A phenylalanine on a short helical turn stands out at this site on nucleoid-associated protein GA0070215_12938, from Micromonosporaceae. Beside it lie an exposed strand edge and a longer helix, and a 67-residue minibinder spans all three.

Target sequence: MTPELQQLLDRAQAFEQSMRDAQDTLARSVVTGRSADGAVTMVVSGLGRLQAVRVDPDVFDRRDPEALQDAIAQAVRAAAASAGALAEQKLGPVEITLH

Starting binder: MKVEVVEKDGGVEIRALEDDPLEDLGKKFLEAMKAFVKAVDEADRKGEKKSRKELRDIFMKLLREYL

This is the structural model for those sequences.
């Protein structure tokens, strides 16, 4: 085995380990997405897995379920954006396969 | 999807019991919210004024049915 080939293999192995470590870090990280009015907070992992959703009690005083629906949609989009930003920070700019 | 729906600090907290993609959760929330909007609109049309607690209980019940 040539020294050049061994160096290439070592770098490939180091890269794989770095990617595995980043994915583990994202899985253990949490980010939030909040609606503009603060009524809904989505808590997701860095991989975009749901951890929790919180709905503020003031929502029920307003008697506006359509506003609640809009707040949930806003919180979902904000959480997805936060998870994507964290992933870019950990993995660098990526073109991930859309699911 | 398995979730736990609880009252917390006067509001509602939904806790995921399994790892689910956010998009799958969104579809189920949408259906629960449509049912909630319909229930509130019907109560308002009938003149049945619901309190904060009653609306929260309706919302939690629908979440448990749809999630």
């Amino acid at each position: 085995m040539t020294p050049e080939l061994q160096q290439l293999l070592d770098r490939a192995q180091a890269f794989e380990q770095s990617m595995r470590d980043a994915q583990d870090t994202l899985a253990r990280s949490v980010v939030t997405g909040r609606s503009a009015d603060g009524a809904v907070t989505m808590v997701v992992s860095g991989l975009g897995r749901l951890q929790a959703v919180r709905v503020d009690p003031d929502v029920f005083d307003r008697r506006d379920p359509e506003a609640l629906q809009d707040a949930i949609a806003q919180a979902v989009r904000a959480a997805a954006a936060s998870a994507g930003a964290l992933a870019e920070q950990k993995l660098g700019p990526v073109e991930i396969t859309l699911h | 999807m398995k979730v736990e729906v609880v009252e917390k600090d006067g509001g509602v907290e939904i806790r995921a019991l399994e790892d689910d993609p956010l998009e799958d959760l969104g579809k189920k929330f949408l259906e629960a919210m449509k049912a909630f909007v319909k229930a509130v609109d019907e109560a308002d049309r009938k003149g049945e004024k619901k309190s904060r607690k009653e609306l929260r209980d309706i919302f939690m019940k629908l979440l448990r049915e749809y999630l």

All structures and effects on binding described here are computed, not measured. Each trial is compared with the parent sequence, meaning the best design up to that point.

## Trial 1: Position 44

Problem: Binder Asp44, on the first helix, forms a salt bridge with target Arg63. What follows from changing aspartate 44 to arginine?

Solution: Predicted affinity decreases, and the change is dropped. The model cannot place the binder reliably, perhaps because this parent sequence cannot afford to trade an attraction for a pair of positive charges.

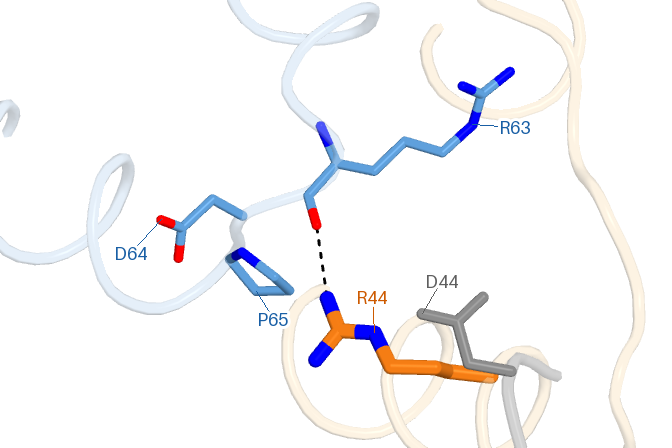
Aspartate 44 to arginine, with the old side chain gray, the new one orange, and target Arg63, Asp64 and Pro65 blue. These views use one predicted model apiece and draw its polar contacts as dashes; the text counts only contacts that most of the models share.

## Trial 2: Position 44

Problem: Does changing binder aspartate 44 to tyrosine, an uncharged aromatic, improve on the salt bridge to target Arg63?

Solution: The change is expected to hurt, so Asp44 stays. No dependable complex emerges. Tyrosine avoids charge repulsion, which suggests that losing the bridge is itself costly in this parent sequence.

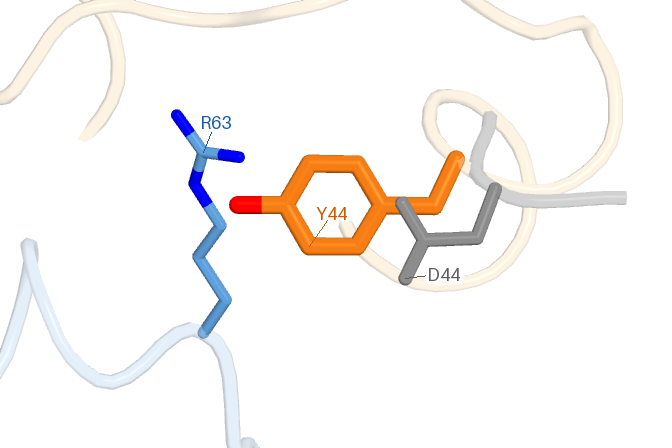
Aspartate 44 to tyrosine, beside target Arg63.

## Trial 3: Positions 14 and 56

Problem: Binder Ile14, on the second strand, meets target Val53 through both backbone and side chain, while Arg56, on the second helix, rests against target Phe60. What about isoleucine 14 to valine with arginine 56 to histidine?

Solution: By the model, this variant is less likely to bind, and neither change is kept. Its placement is uncertain. Both side chains shorten, so either could cost packing.

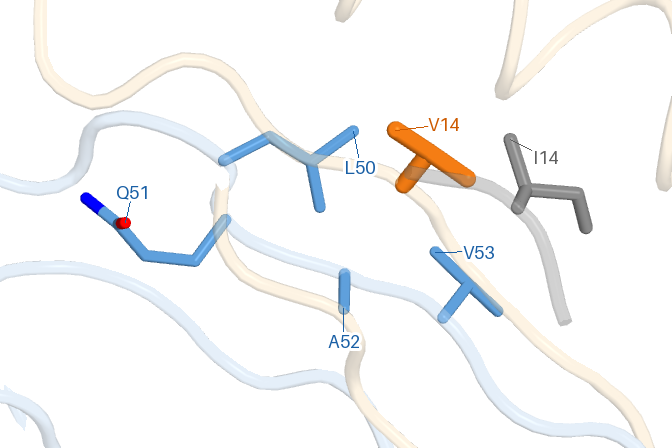
Isoleucine 14 to valine, overlaid on the earlier design's pose, near target Leu50, Gln51 and Val53.

## Trial 4: Positions 1 and 33

Problem: Binder Met1 only grazes target Leu50, whereas Met33, on the first helix, lies against target Leu68, Gln69 and Ile72. How do methionine 1 to tryptophan and methionine 33 to leucine fare?

Solution: Together they lower predicted affinity and are discarded. With no reliable arrangement to inspect, neither the bulky ring nor the branched leucine can be singled out.

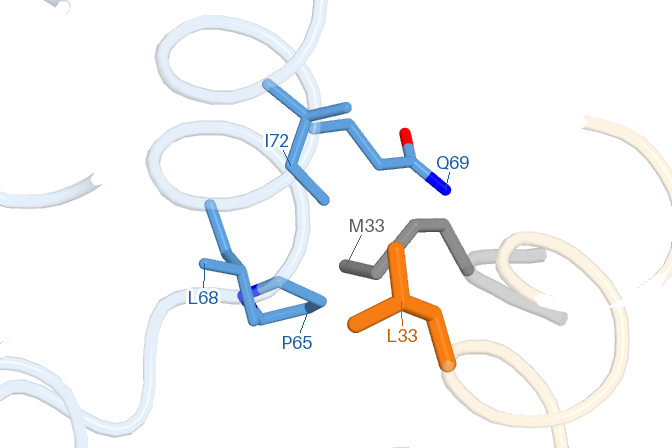
Methionine 33 to leucine, facing target Pro65, Leu68, Gln69 and Ile72.

## Trial 5: Position 59

Problem: Binder Phe59, on the second helix, nestles among target Val55, Phe60 and Leu68. What does phenylalanine 59 to isoleucine do?

Solution: Binding becomes less likely, by the model, and Phe59 remains. The variant has no convincing bound position. Isoleucine is also hydrophobic but probably lacks the reach to span this cluster.

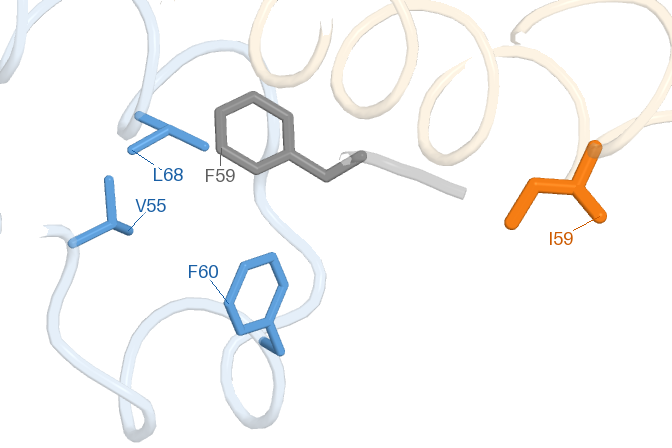
Phenylalanine 59 to isoleucine, overlaid on the earlier design's pose, with target Val55, Phe60 and Leu68.

## Trial 6: Positions 11 and 25

Problem: Binder Gly11, on the second strand, brushes target Val55, Asp56 and Pro57, and Leu25, on the first helix, contacts target Leu50. What comes of glycine 11 to isoleucine plus leucine 25 to methionine?

Solution: The pair is expected to hurt and is set aside. The modelled complex is unreliable. Isoleucine might crowd the paired strands, or flexible methionine might pack less firmly.

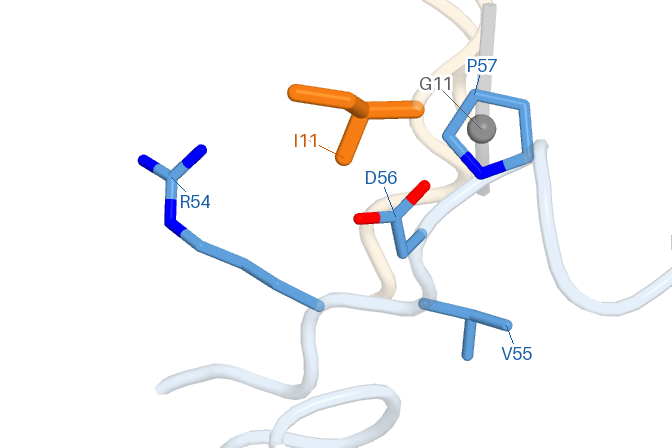
Glycine 11 to isoleucine, alongside target Arg54, Val55, Asp56 and Pro57.

## Trial 7: Positions 22 and 25

Problem: Binder Leu22, starting the first helix, touches target Val44 and Val76 and shares a backbone hydrogen bond with Gly48. Binder Leu25 meets target Leu50. What about leucine 22 to isoleucine with leucine 25 to phenylalanine?

Solution: Predicted affinity increases greatly, and both changes enter the parent sequence. Each position keeps its partners and adds target Met42, and Phe25 also reaches target Val53. Fuller coverage of this hydrophobic patch seems to outweigh packing lost farther along the helix, though neither change can take sole credit.

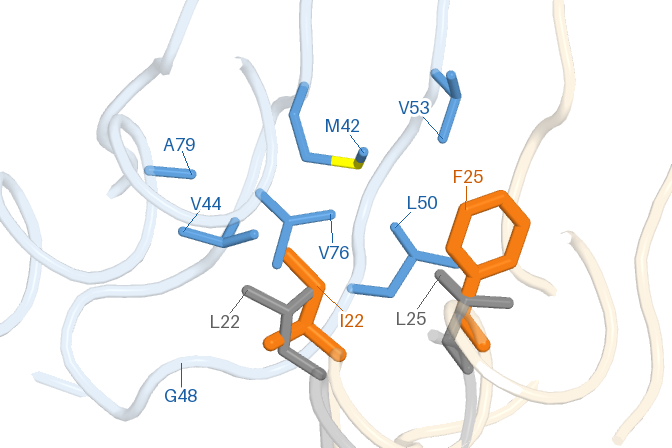
Leucine 22 to isoleucine and leucine 25 to phenylalanine, among target Met42, Val44, Leu50, Val53 and Val76.

## Trial 8: Position 22

Problem: Binder Ile22 now sits against target Met42, Val44 and Val76, its backbone bonded to Gly48. How does isoleucine 22 to glutamine compare?

Solution: The variant is far less likely to bind, by the model, so Ile22 stays. Gln22 holds no lasting contact, and nearby binder Ala16 and Asp19 lose packing, despite some gains elsewhere. A flexible amide probably suits this greasy patch poorly.

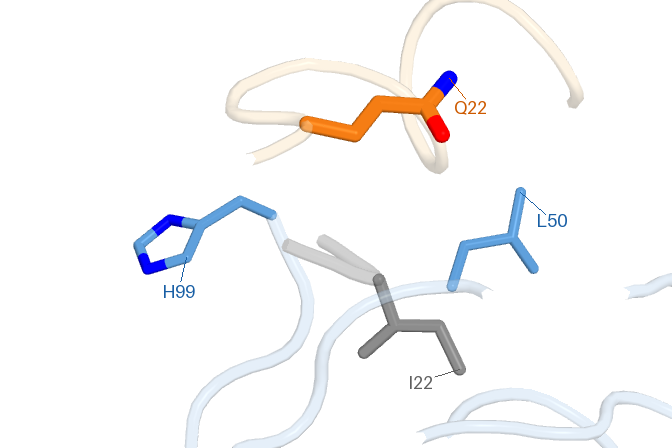
Isoleucine 22 to glutamine, with the old binder overlaid on the new pose, near target Leu50 and His99.

## Trial 9: Position 41

Problem: Binder Asp41, on the first helix, has no consistent partner, although it lies near target Glu66 in the starting design. What is the effect of aspartate 41 to lysine?

Solution: This change is expected to help and is carried forward. Lys41 forms a salt bridge with Glu66, and binder Met33 regains contact with target Ile72. Complementary charge is the likely reason.

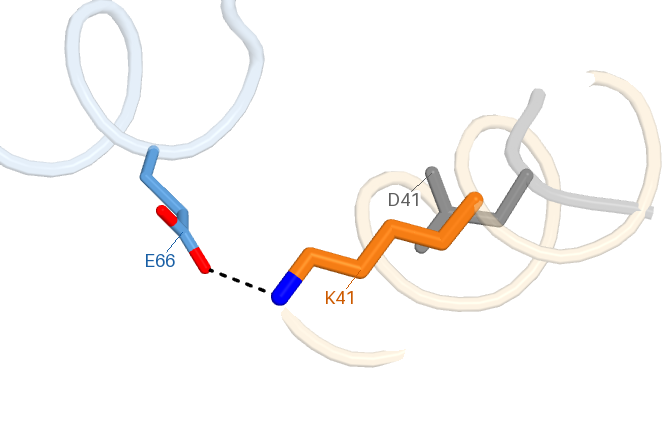
Aspartate 41 to lysine, opposite target Glu66.

## Trial 10: Position 20

Problem: Binder Asp20, in the loop before the first helix, hydrogen bonds backbone to backbone with target Leu50. Does aspartate 20 to isoleucine make a difference?

Solution: Predicted affinity rises, and Ile20 joins the parent sequence. The backbone bond persists while the side chain now leans on Leu50, plausibly a better match for that nonpolar neighbor. Other gains include a salt bridge from binder Asp19 to target Arg49.

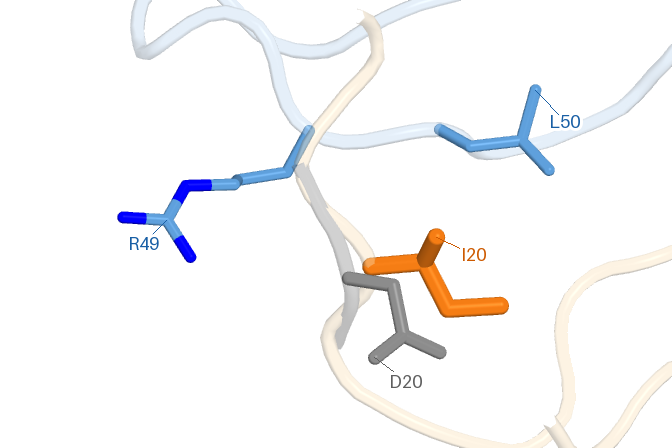
Aspartate 20 to isoleucine, next to target Arg49 and Leu50.

## Trial 11: Position 30

Problem: Binder Leu30, midway along the first helix, touches target Ile72 and Ala73. What happens on changing leucine 30 to alanine?

Solution: Predicted affinity holds about level, and Leu30 is retained. Ala30 makes no persistent contact, so this packing appears dispensable.

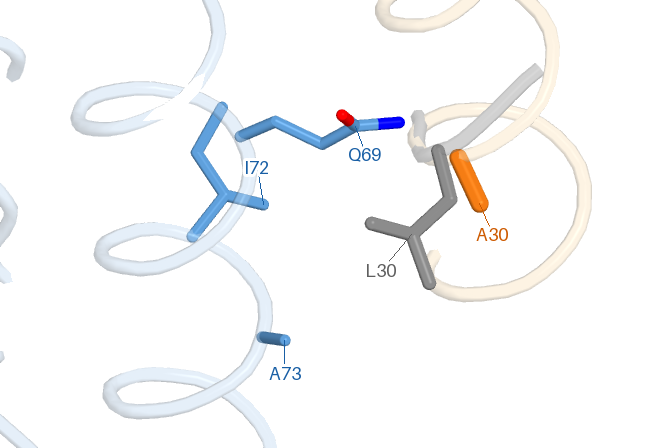
Leucine 30 to alanine, across from target Gln69, Ile72 and Ala73.

## Trial 12: Positions 19 and 52

Problem: Binder loop residue Asp19 and second-helix Arg52 lie against target Arg49 and Asp61, respectively, each forming a salt bridge. How do aspartate 19 to glutamate and arginine 52 to methionine perform?

Solution: By the model, binding is about as likely as before, and neither is adopted. Glu19 preserves its bridge, while Met52 touches target Phe60 and Asp61. Packing may offset the lost charge pair, or that pair may contribute little.

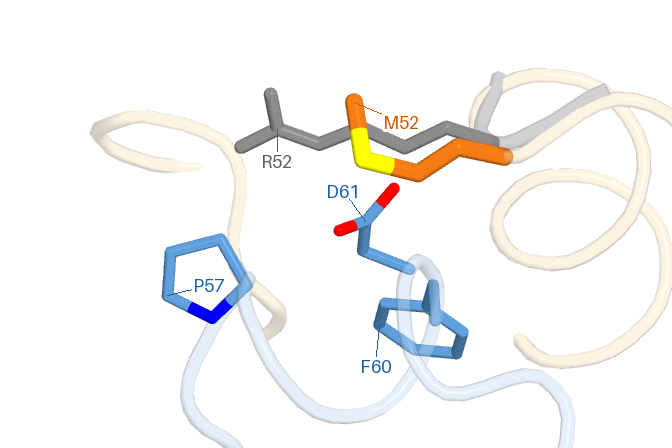
Arginine 52 to methionine, near target Pro57, Phe60 and Asp61.

## Trial 13: Position 49

Problem: Binder Lys49, in the loop between the helices, rests on target Arg63. What does lysine 49 to tyrosine bring?

Solution: It is expected neither to help nor to hurt, and Lys49 stays. Tyr49 only skims Arg63, and binder Leu55 loses touch with that arginine, suggesting that both contacts are minor.

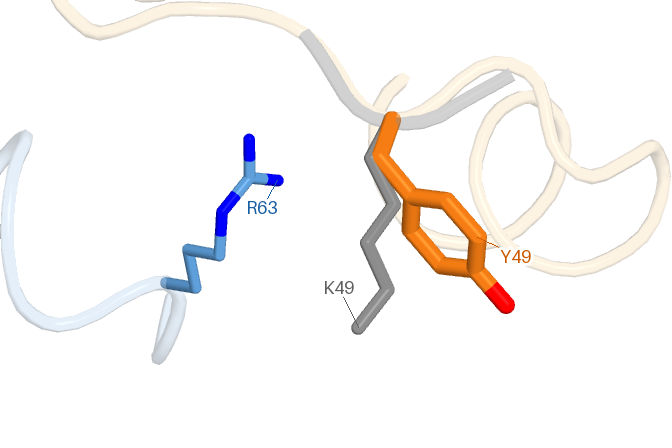
Lysine 49 to tyrosine, beside target Arg63.

## Trial 14: Position 44

Problem: Binder Asp44 still forms a salt bridge with target Arg63. How does aspartate 44 to arginine fare in the present parent sequence?

Solution: Predicted affinity is essentially unchanged, and Asp44 is kept. Arg44 hydrogen bonds to the backbone of Arg63. The contrast with the first trial suggests that an interface reinforced elsewhere depends less on this bridge.

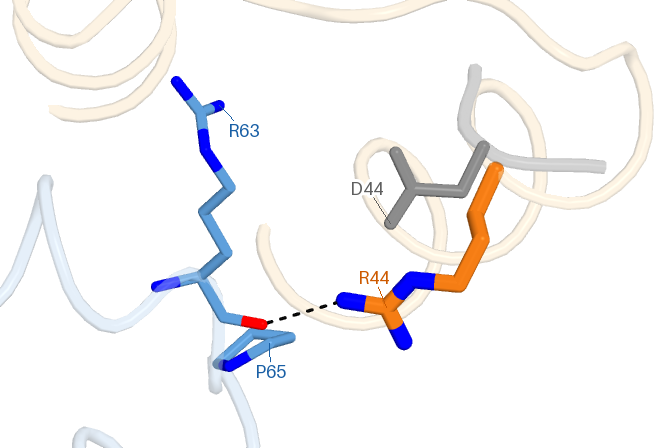
Aspartate 44 to arginine, with target Arg63 and Pro65.

## Trial 15: Positions 22 and 26

Problem: Binder Ile22 contacts target Met42, Val44, Gly48 and Ala79, while Gly26, one helical turn along, scarcely reaches target Val76. What results from isoleucine 22 to histidine with glycine 26 to tyrosine?

Solution: The model finds binding about equally likely, so the parent sequence stands. His22 keeps Met42 and Gly48, adding a hydrogen bond to the latter's backbone, but loses Val44 and Ala79. Tyr26 covers target Ile72, Ala73 and Val76. Gains and losses may cancel, and histidine's effect alone is unknown.

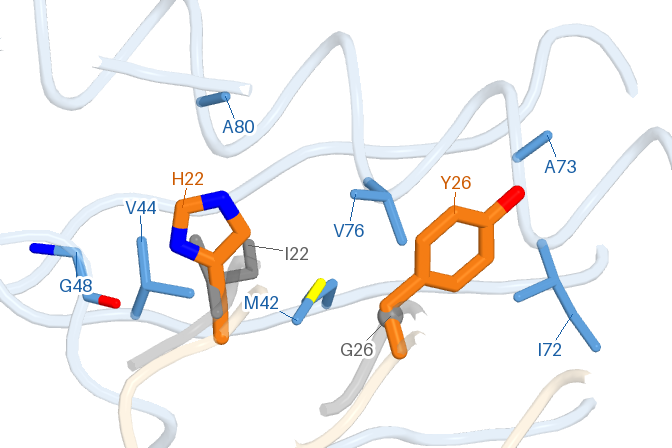
Isoleucine 22 to histidine and glycine 26 to tyrosine, among target Met42, Gly48, Ile72, Ala73 and Val76.

## Trial 16: Positions 33 and 36

Problem: On the binder's first helix, Met33 meets target Leu68, Gln69 and Ile72, and Phe36 meets target Pro65 and Leu68. What about methionine 33 to alanine with phenylalanine 36 to tyrosine?

Solution: The binder is more likely to bind, by the model, and both changes are kept. Ala33 touches only Gln69, and Tyr36 retains the old ring's partners. Binder Phe59 now reaches target Ile72, and binder Glu23 meets target Leu98. The smaller alanine may let neighbors settle closer, but the two changes cannot be separated.

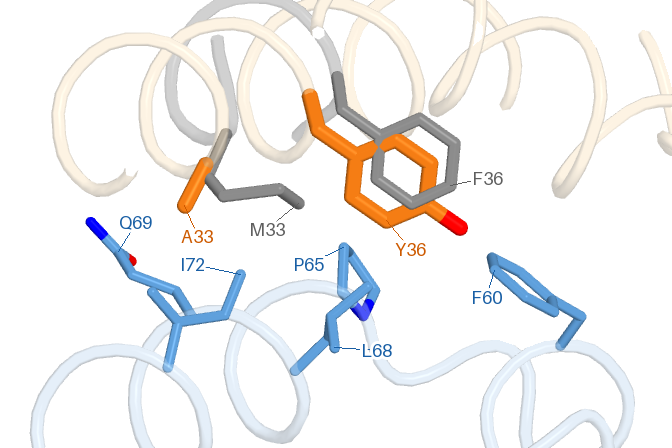
Methionine 33 to alanine and phenylalanine 36 to tyrosine, with target Phe60, Pro65, Leu68, Gln69 and Ile72.

## Trial 17: Positions 30 and 50

Problem: Binder Leu30 lies against target Ile72 and Ala73, and loop residue Lys50 hydrogen bonds through its backbone to target Arg63. What do leucine 30 to phenylalanine and lysine 50 to leucine do?

Solution: Predicted affinity hardly moves, and neither is carried forward. Phe30 contacts target Gln69 and Ala73, while Leu50 just brushes target Arg62. Binder Arg52 loses its salt bridge as Val40 and Lys41 gain packing, possibly an even trade.

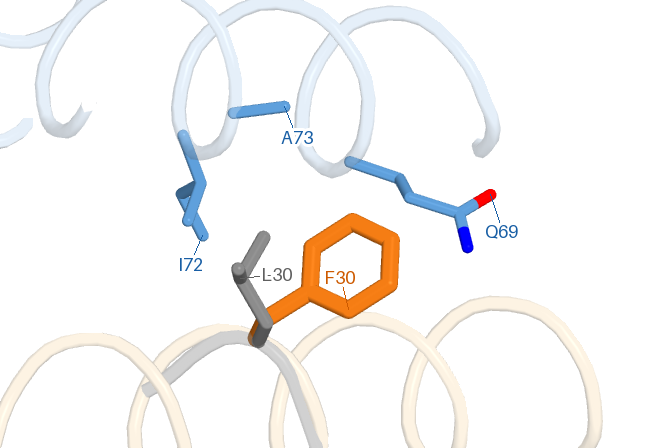
Leucine 30 to phenylalanine, facing target Gln69, Ile72 and Ala73.

## The resulting design

The best design overall comes from trial 16, with predicted affinity far above that of the start. It carries Ile20, Ile22, Phe25, Ala33, Tyr36 and Lys41.

Final binder: MKVEVVEKDGGVEIRALEDIPIEDFGKKFLEAAKAYVKAVKEADRKGEKKSRKELRDIFMKLLREYL

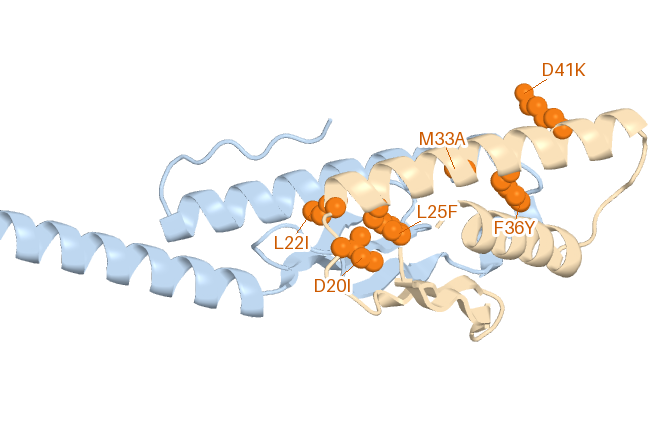
The whole final complex, with the target pale blue, the binder pale orange, and side chains that differ from the start as orange spheres.

## What does this target want?

The predictions favor backbone pairing flanked by hydrophobic packing. Binder Val12, Ile14 and Ala16 pair with the target's strand edge at Val55, Val53 and Gln51. Next to them, branched nonpolar residues at binder positions 20 and 22 and an aromatic at 25 cover the patch around target Met42 and Leu50. A phenylalanine at binder position 59 suits the cluster around target Phe60.

Along the target helix, the model prefers a small residue at binder position 33 together with tyrosine at 36, and a positive charge at 41 facing target Glu66. Binder positions 19, 30, 49, 50 and 52 tolerate the changes tried.

The predictions argue against glutamine at binder position 22, isoleucine at 59, and giving up Asp44 before the rest of the interface is reinforced.